# Design review of a minibinder for a Providencia TetR family regulator

An isoleucine stands out on a helix near the N terminus of the target, a TetR family transcriptional regulator from Providencia. The starting design, a 68-residue minibinder, meets it with two phenylalanines from helix 1 and a leucine from helix 3.

Target sequence: MPNNTESKQTRGRPSVPEVILKEKIMNAALDSLLEDGYQLTSIDNVAKRAGVAKKTIYRFIENREALIERVVLSWTDSFVPLFEQTATTRDELFHLLQNNLELIGKTVLSQKAVGLYRLLQTEFLHKDVLLEKYQQNGIERSRQLLTQWLAHHAQEKIIAHHDFTIISDLILSMAIAEPLRQISLGLSPAGLTSPLKQRIQHVIDFCRSIT

Starting binder: MSEGQYSRDELREFFGDFMSGEALERAVDRVTAAEDEAEANGDSDDDIQKAGVKAAERVLMWNRILSQ

In silico complex, binder last:
Amino acid sequence: MPNNTESKQTRGRPSVPEVILKEKIMNAALDSLLEDGYQLTSIDNVAKRAGVAKKTIYRFIENREALIERVVLSWTDSFVPLFEQTATTRDELFHLLQNNLELIGKTVLSQKAVGLYRLLQTEFLHKDVLLEKYQQNGIERSRQLLTQWLAHHAQEKIIAHHDFTIISDLILSMAIAEPLRQISLGLSPAGLTSPLKQRIQHVIDFCRSIT
Amino acid sequence: MSEGQYSRDELREFFGDFMSGEALERAVDRVTAAEDEAEANGDSDDDIQKAGVKAAERVLMWNRILSQ
């Protein structure tokens, strides 16, 4: 008997085709939110954009609000592997930090990410729930990843001990939150621009001076 | 190749909506390499499948970042 059944039929277990399908659905949902707005983003419309049946979406997403939450989570899920790399020297730590901040910036300061950020500032049903999830799964999660990553390096005696919850908050505020404010107000272009890279370098220089 | 691994042509079909050309071949290479490494380590069929899934998720994550 063919016996790859368990590896391809495990209930609730992702497979490569299911990972691909989730990506298509999330891309369609984000595009619908940005192009059609919150009111017109329905499970029906997302299914049409993704080229899948509605029941296929319901396997992963309970409702429209869960769909938006999943889009936000997909961005911060992208940061997890960045903080799995650790440094063995002080110089390596700051090169990794700069690279990680640049990749975080490329993600959360992209035109699409800023578009969603602006959407979350408008009025719609269940806004409070989605904002709580954005704070929990976006802002706080990113800070905790950086906090734990820095604390690891202090434990390994690569940098001095500090209150890394505070330092991480300051780093992300300087490197990400202020650029986000400028971009969302239309005062700067979205994306990982040369001015943003230079700002991140200044944040790194500051971090080197205090750690 | 153990049961649960995907052929390179299947992987090309899976990733083809997101990337093409050299990027597509690199994605296929990374998934295949993850599965081959797990198999060489003597991992179970389930763990070989998990390695492929993890590699695919990472490929898609990097595609999201780099295509911004």

All structures and binding changes here are computed, and none is confirmed by measurement. Each step edits the parent sequence, the best design so far, and is judged against it. Target residues are labelled as such; all others are the binder's.

Step 1. F14R and M61Q replace a ring lying against target V16, P17 and I20 and a methionine against target S78 and P81. Should both edits be made, recognition is predicted to deteriorate. R14 loses target V16, while Q61 loses target P81 and hydrogen bonds to the target D77 backbone. Reduced nonpolar contact at either position could be responsible.

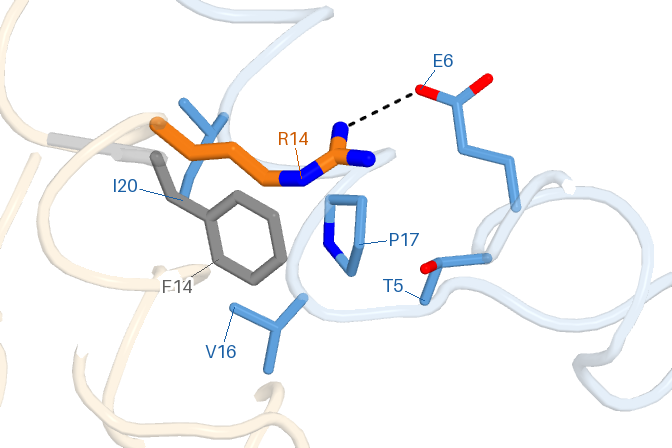
F14R near target V16, P17 and I20, with the old side chain gray, the new one orange and target residues blue. Here and below, any dashes link polar atoms that lie close in one sampled model; the description keeps to bonds found in a majority of the models.

Step 2. F15H changes a ring that rests on target I20. Here is the call: predicted binding is sharply down. No reliable bound arrangement emerges, which suggests that the smaller, more polar histidine is a poor substitute beside this hydrophobic side chain.

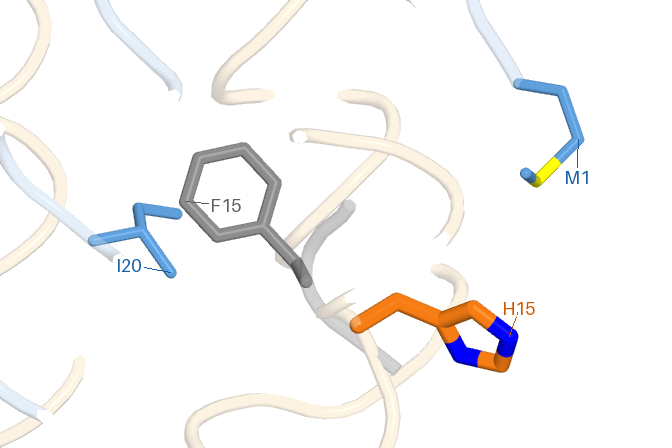
F15H beside target M1 and I20.

Step 3. D46Q and L60Y alter the salt bridge partner of target R13 and the leucine covering target V19, I20 and E23. The prediction flags this pair as probably far looser than the parent sequence. The binder cannot be placed with confidence. Lost charge pairing, crowding by tyrosine, or both may be the cause.

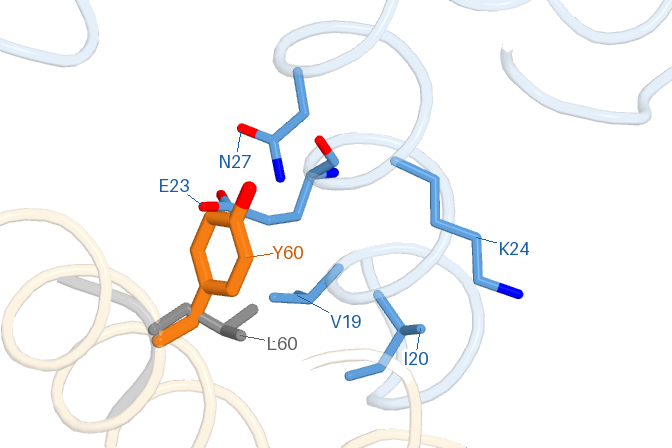
L60Y laid onto the earlier design's pose, near target V19, I20 and E23.

Step 4. L60K and W62T change that same leucine and the tryptophan lying on target L82 and L103. With these edits, recognition is expected to deteriorate severely. There is no dependable pose to inspect, but stripping hydrophobic bulk from two separate patches is a plausible explanation.

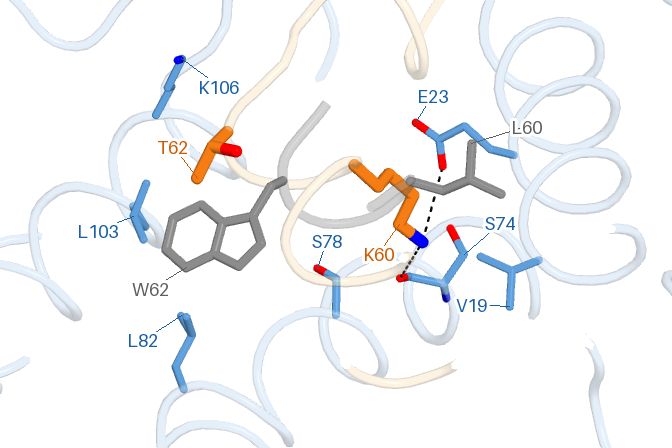
L60K and W62T with target V19, E23, L82 and L103.

Step 5. Q49D and V53E put acids beside target P14 and S15, which Q49 grazes and V53 sits against. The computed call is that binding is down. D49 gains a salt bridge to target R11 and a hydrogen bond to target S15, but E53 exchanges target P14 for target V19, and R64 loses its hydrogen bond to target S78. The cost of partly burying charge may outweigh the new bonds.

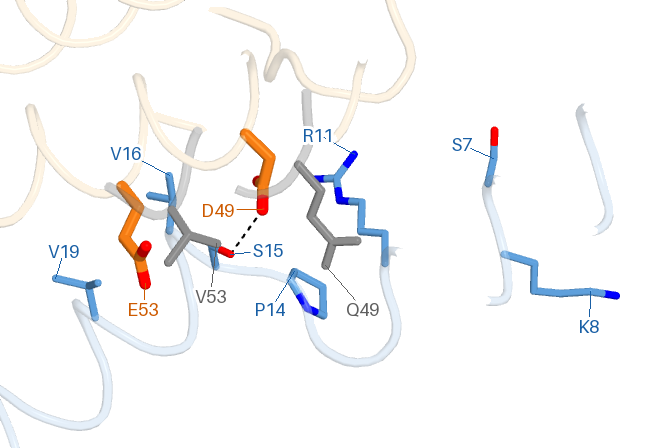
Q49D and V53E near target R11, P14, S15 and V19.

Step 6. Q49H alone replaces the glutamine that grazes target P14 and S15. The prediction flags it as probably tighter than the parent sequence, and it is carried forward. H49 hydrogen bonds to the target P14 backbone and rests on target S15, while Y6 gains a hydrogen bond to the target V16 backbone. Securing this stretch seems to outweigh losing M61's contact with target P81 and R64's hydrogen bond to target S78.

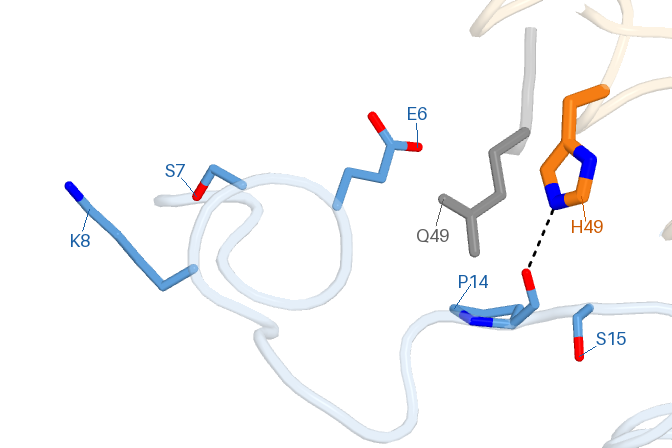
Q49H beside target P14 and S15.

Step 7. Y6V and F14D remove two rings from target V16 and P17; Y6 also makes that backbone bond, and F14 reaches target I20. Should both be made, predicted recognition deteriorates greatly. V6 has no lasting contact, and D14 sets a carboxylate against the same three nonpolar residues. Either change could spoil the covering of this patch.

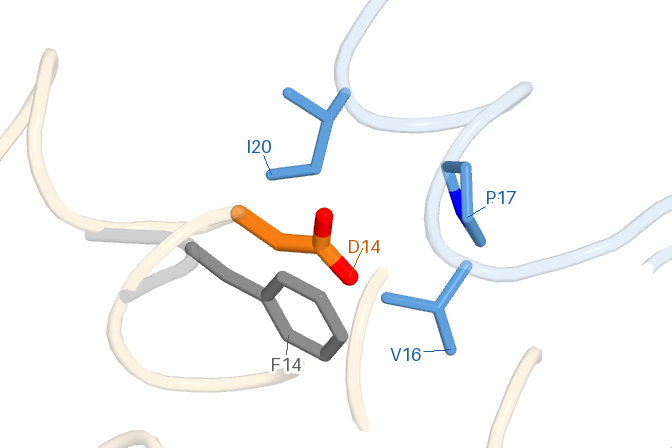
F14D against target V16, P17 and I20.

Step 8. F15G and Q68G delete side chains touching target I20 and S110, respectively. Here the call is that modelled binding is far down. G15 only brushes target I20, G68 disengages, and the binder shifts so that E10 takes over from Y6 at target V16 and P17. Lost packing and glycine's weakening of helix 1 may both contribute.

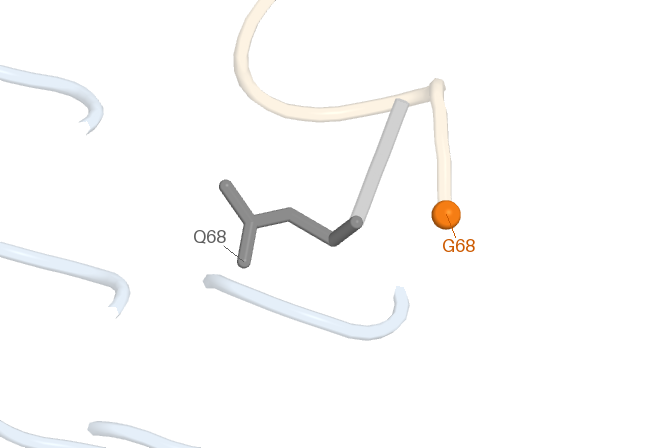
Q68G, with the old binder laid onto the new pose and no target residue close enough to draw.

Step 9. D17E lengthens the acid paired with target K24, and F18L trims a residue touching target I20, E23 and K24. The pair is flagged as probably tighter in the prediction, and both edits join the parent sequence. E17 keeps the salt bridge and L18 the same neighbours. R64 regains its hydrogen bond to target S78, although F14 leaves target I20 and D46 parts from target R13. Longer reach or an easier fit may help, but the two cannot be separated.

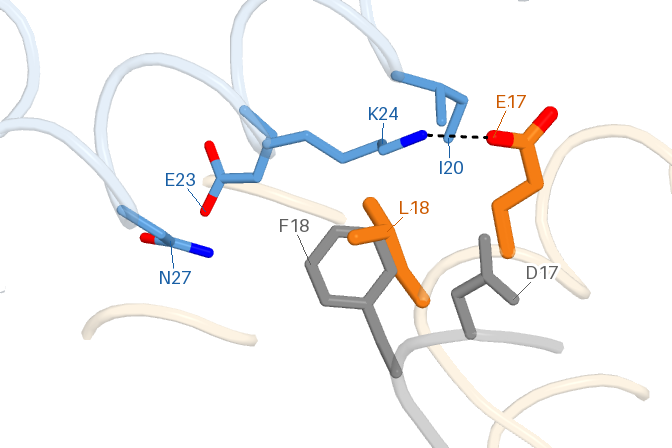
D17E and F18L near target I20, E23 and K24.

Step 10. E3P and E35Q remove acids from the N-terminal loop and helix 2, neither in sustained contact with the target. With both made, recognition is expected to improve, and both are kept. The new residues also stay off the target, yet D46 recovers target R13, the M61 backbone hydrogen bonds to target S78, and I65 reaches target L82. The effect is presumably indirect, through charge or conformation.

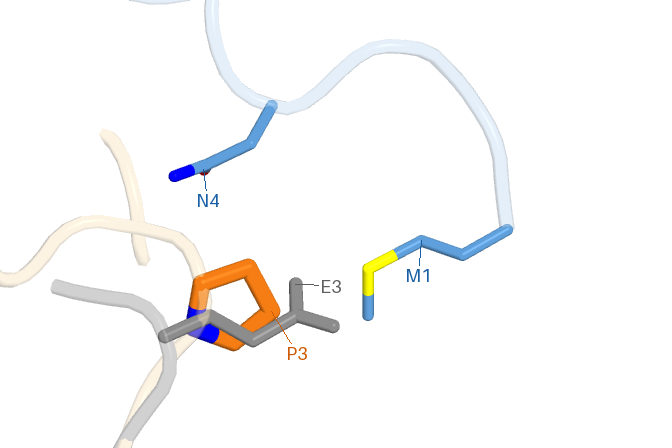
E3P near target M1 and N4.

Step 11. F14W enlarges the ring on target V16 and P17. Here is the call: computed binding is steeply down. W14 keeps both neighbours, but R58 loses its contact with target P81 and its salt bridge to target E84, and M61's backbone bond to target S78 disappears. The extra bulk may disturb how helix 3 is seated.

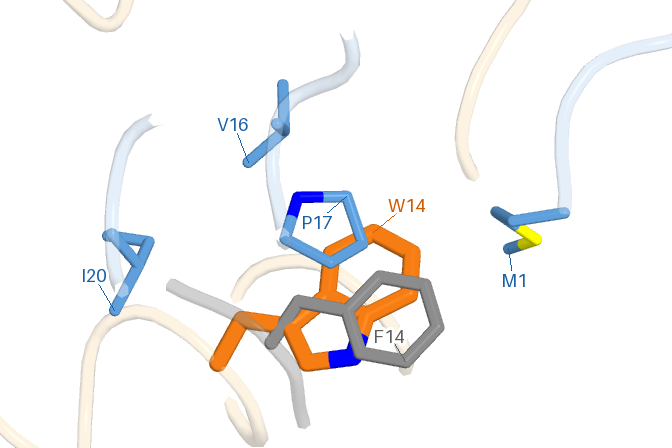
F14W beside target V16, P17 and I20.

Step 12. P3F changes a residue clear of the target, while R64S removes an arginine that pairs with target E23 and hydrogen bonds to target S78 and the target S74 backbone. The prediction flags these edits as probably much looser. F3 merely skims target K8, S64 scarcely reaches target E23, and the binder moves. Losing the arginine's network is the likelier cause, though it is not tested alone.

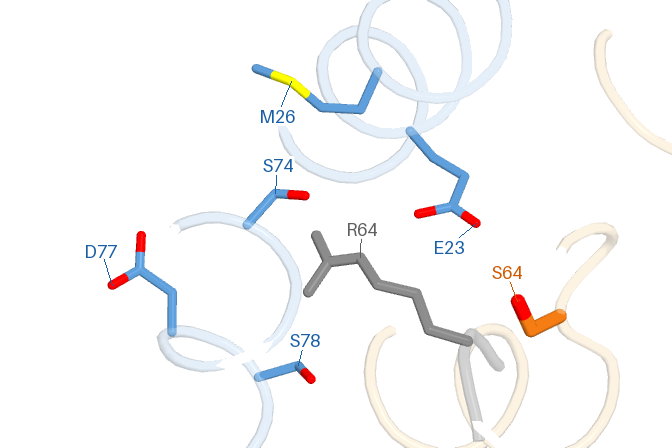
R64S among target E23, S74 and S78.

Step 13. V53A shrinks the valine against target P14 and S15. Should it be made, recognition is predicted to deteriorate markedly. A53 still touches both, but Y6 and H49 lose their hydrogen bonds to the target backbone. Valine's branched side chain may hold this stretch in position for those bonds.

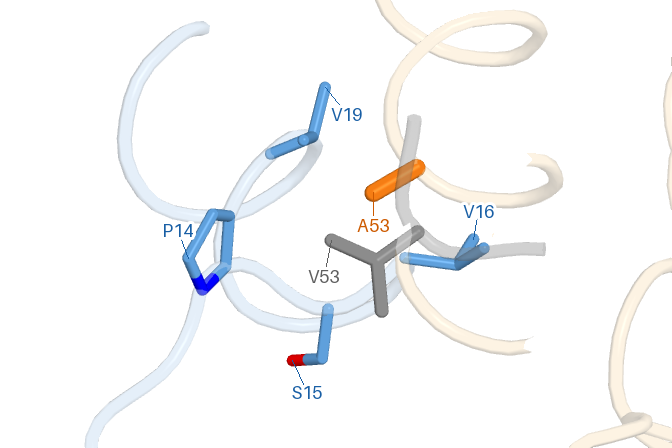
V53A beside target P14, S15, V16 and V19.

Step 14. Q5R replaces a glutamine that brushes target K8, and F14W enlarges the ring on target V16 and P17. The modelled call is that binding is far down. R5 finds no stable partner, and W14 keeps the ring's contacts while M61 and R64 lose their hydrogen bonds to target S78. Given step 11, tryptophan could account for this by itself.

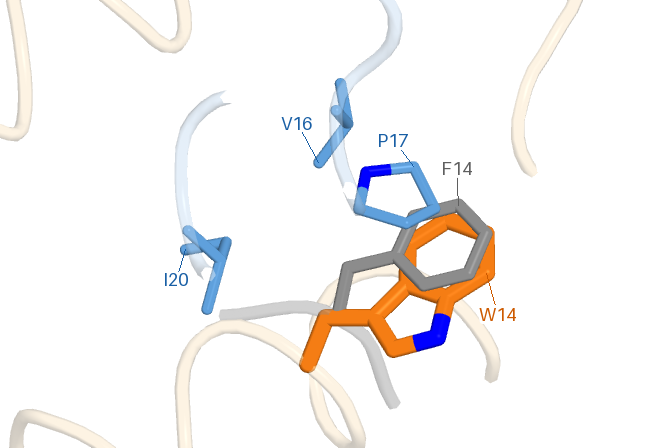
F14W with target V16, P17 and I20.

Step 15. F14W and D43A change the same ring and a loop aspartate with no regular target contact. This pair is flagged as probably looser than the parent sequence in the prediction. W14 stays on target V16 and P17, A43 remains unengaged, and helix 3 sheds contacts with target S78, P81 and L82. D43A may soften the tryptophan penalty, but the contacts do not show how.

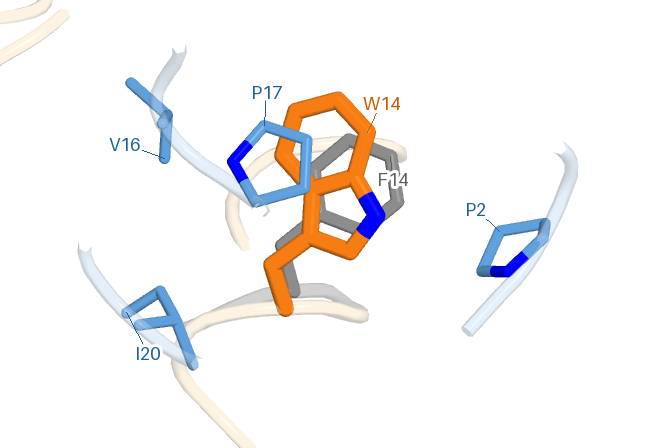
F14W near target P2, V16, P17 and I20.

Step 16. P3A replaces a proline that has no lasting target contact. With this edit, predicted recognition continues essentially unaltered, and the parent sequence keeps P3. A3 is equally unengaged, so the gain in step 10 probably does not depend on proline's rigidity.

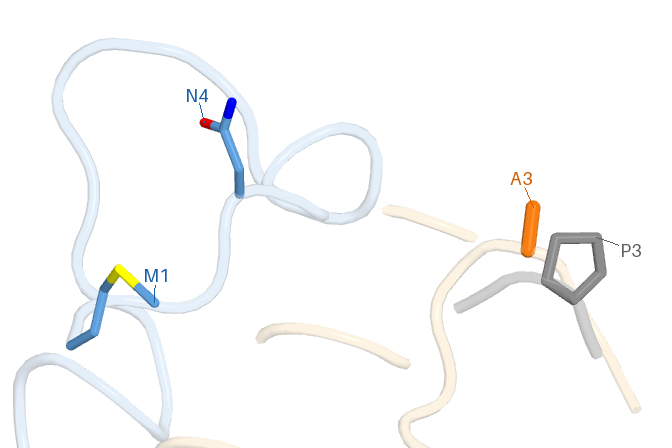
P3A near target M1 and N4.

Step 17. V53Y and Q68Y replace the valine on target P14 and S15 and the terminal residue hydrogen bonded to target K106 and S110. Here is the call: predicted binding is down. Y53 extends to target V16, whose backbone bond with Y6 is lost. Y68 touches target S110 and K112 but makes neither hydrogen bond. Crowding at position 53 or lost bonding at position 68 could explain it.

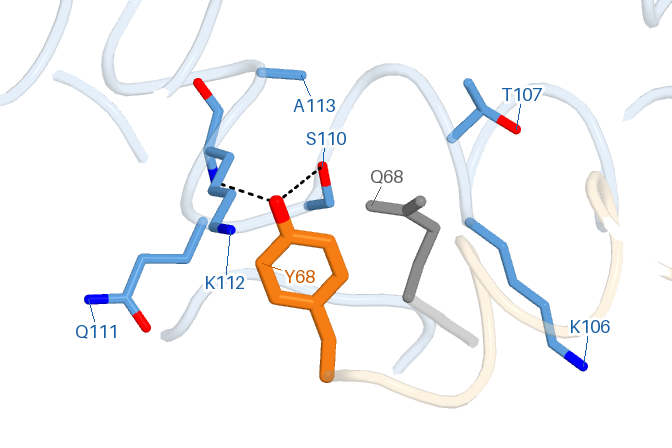
Q68Y beside target K106, S110 and K112.

The best design comes from step 10 and carries E3P, D17E, F18L, E35Q and Q49H. It is predicted to bind far better than the start, with a confidently modelled interface.

Final binder: MSPGQYSRDELREFFGELMSGEALERAVDRVTAAQDEAEANGDSDDDIHKAGVKAAERVLMWNRILSQ

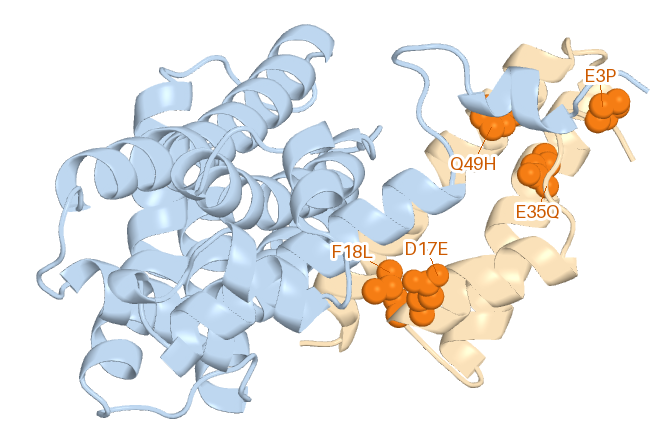
The final complex, with the target pale blue, the binder pale orange and side chains that differ from the start as orange spheres.

The predictions favor a closely fitted nonpolar surface over target V16, P17, V19 and I20, supplied by Y6, F14, F15, L18 and L60. Along the target loop, they favor valine at binder position 53 and a histidine at 49 that bonds to the target P14 backbone. A second hydrophobic group, M61, W62 and I65, covers target P81, L82 and L103.

Polar side chains complete the modelled interface. R64 links target E23 to target S74 and S78, acids at binder positions 17 and 46 meet target K24 and R13, R58 pairs with target E84, and Q68 bonds to target S110. Removing acids outside the interface may also help.

The predictions most clearly disfavor tryptophan at binder position 14, histidine at 15 and alanine at 53. On the less direct evidence of paired edits, they also argue against charge at 14, 53 or 60, tyrosine at 53 or 60, and small side chains at 6, 15, 62 or 64.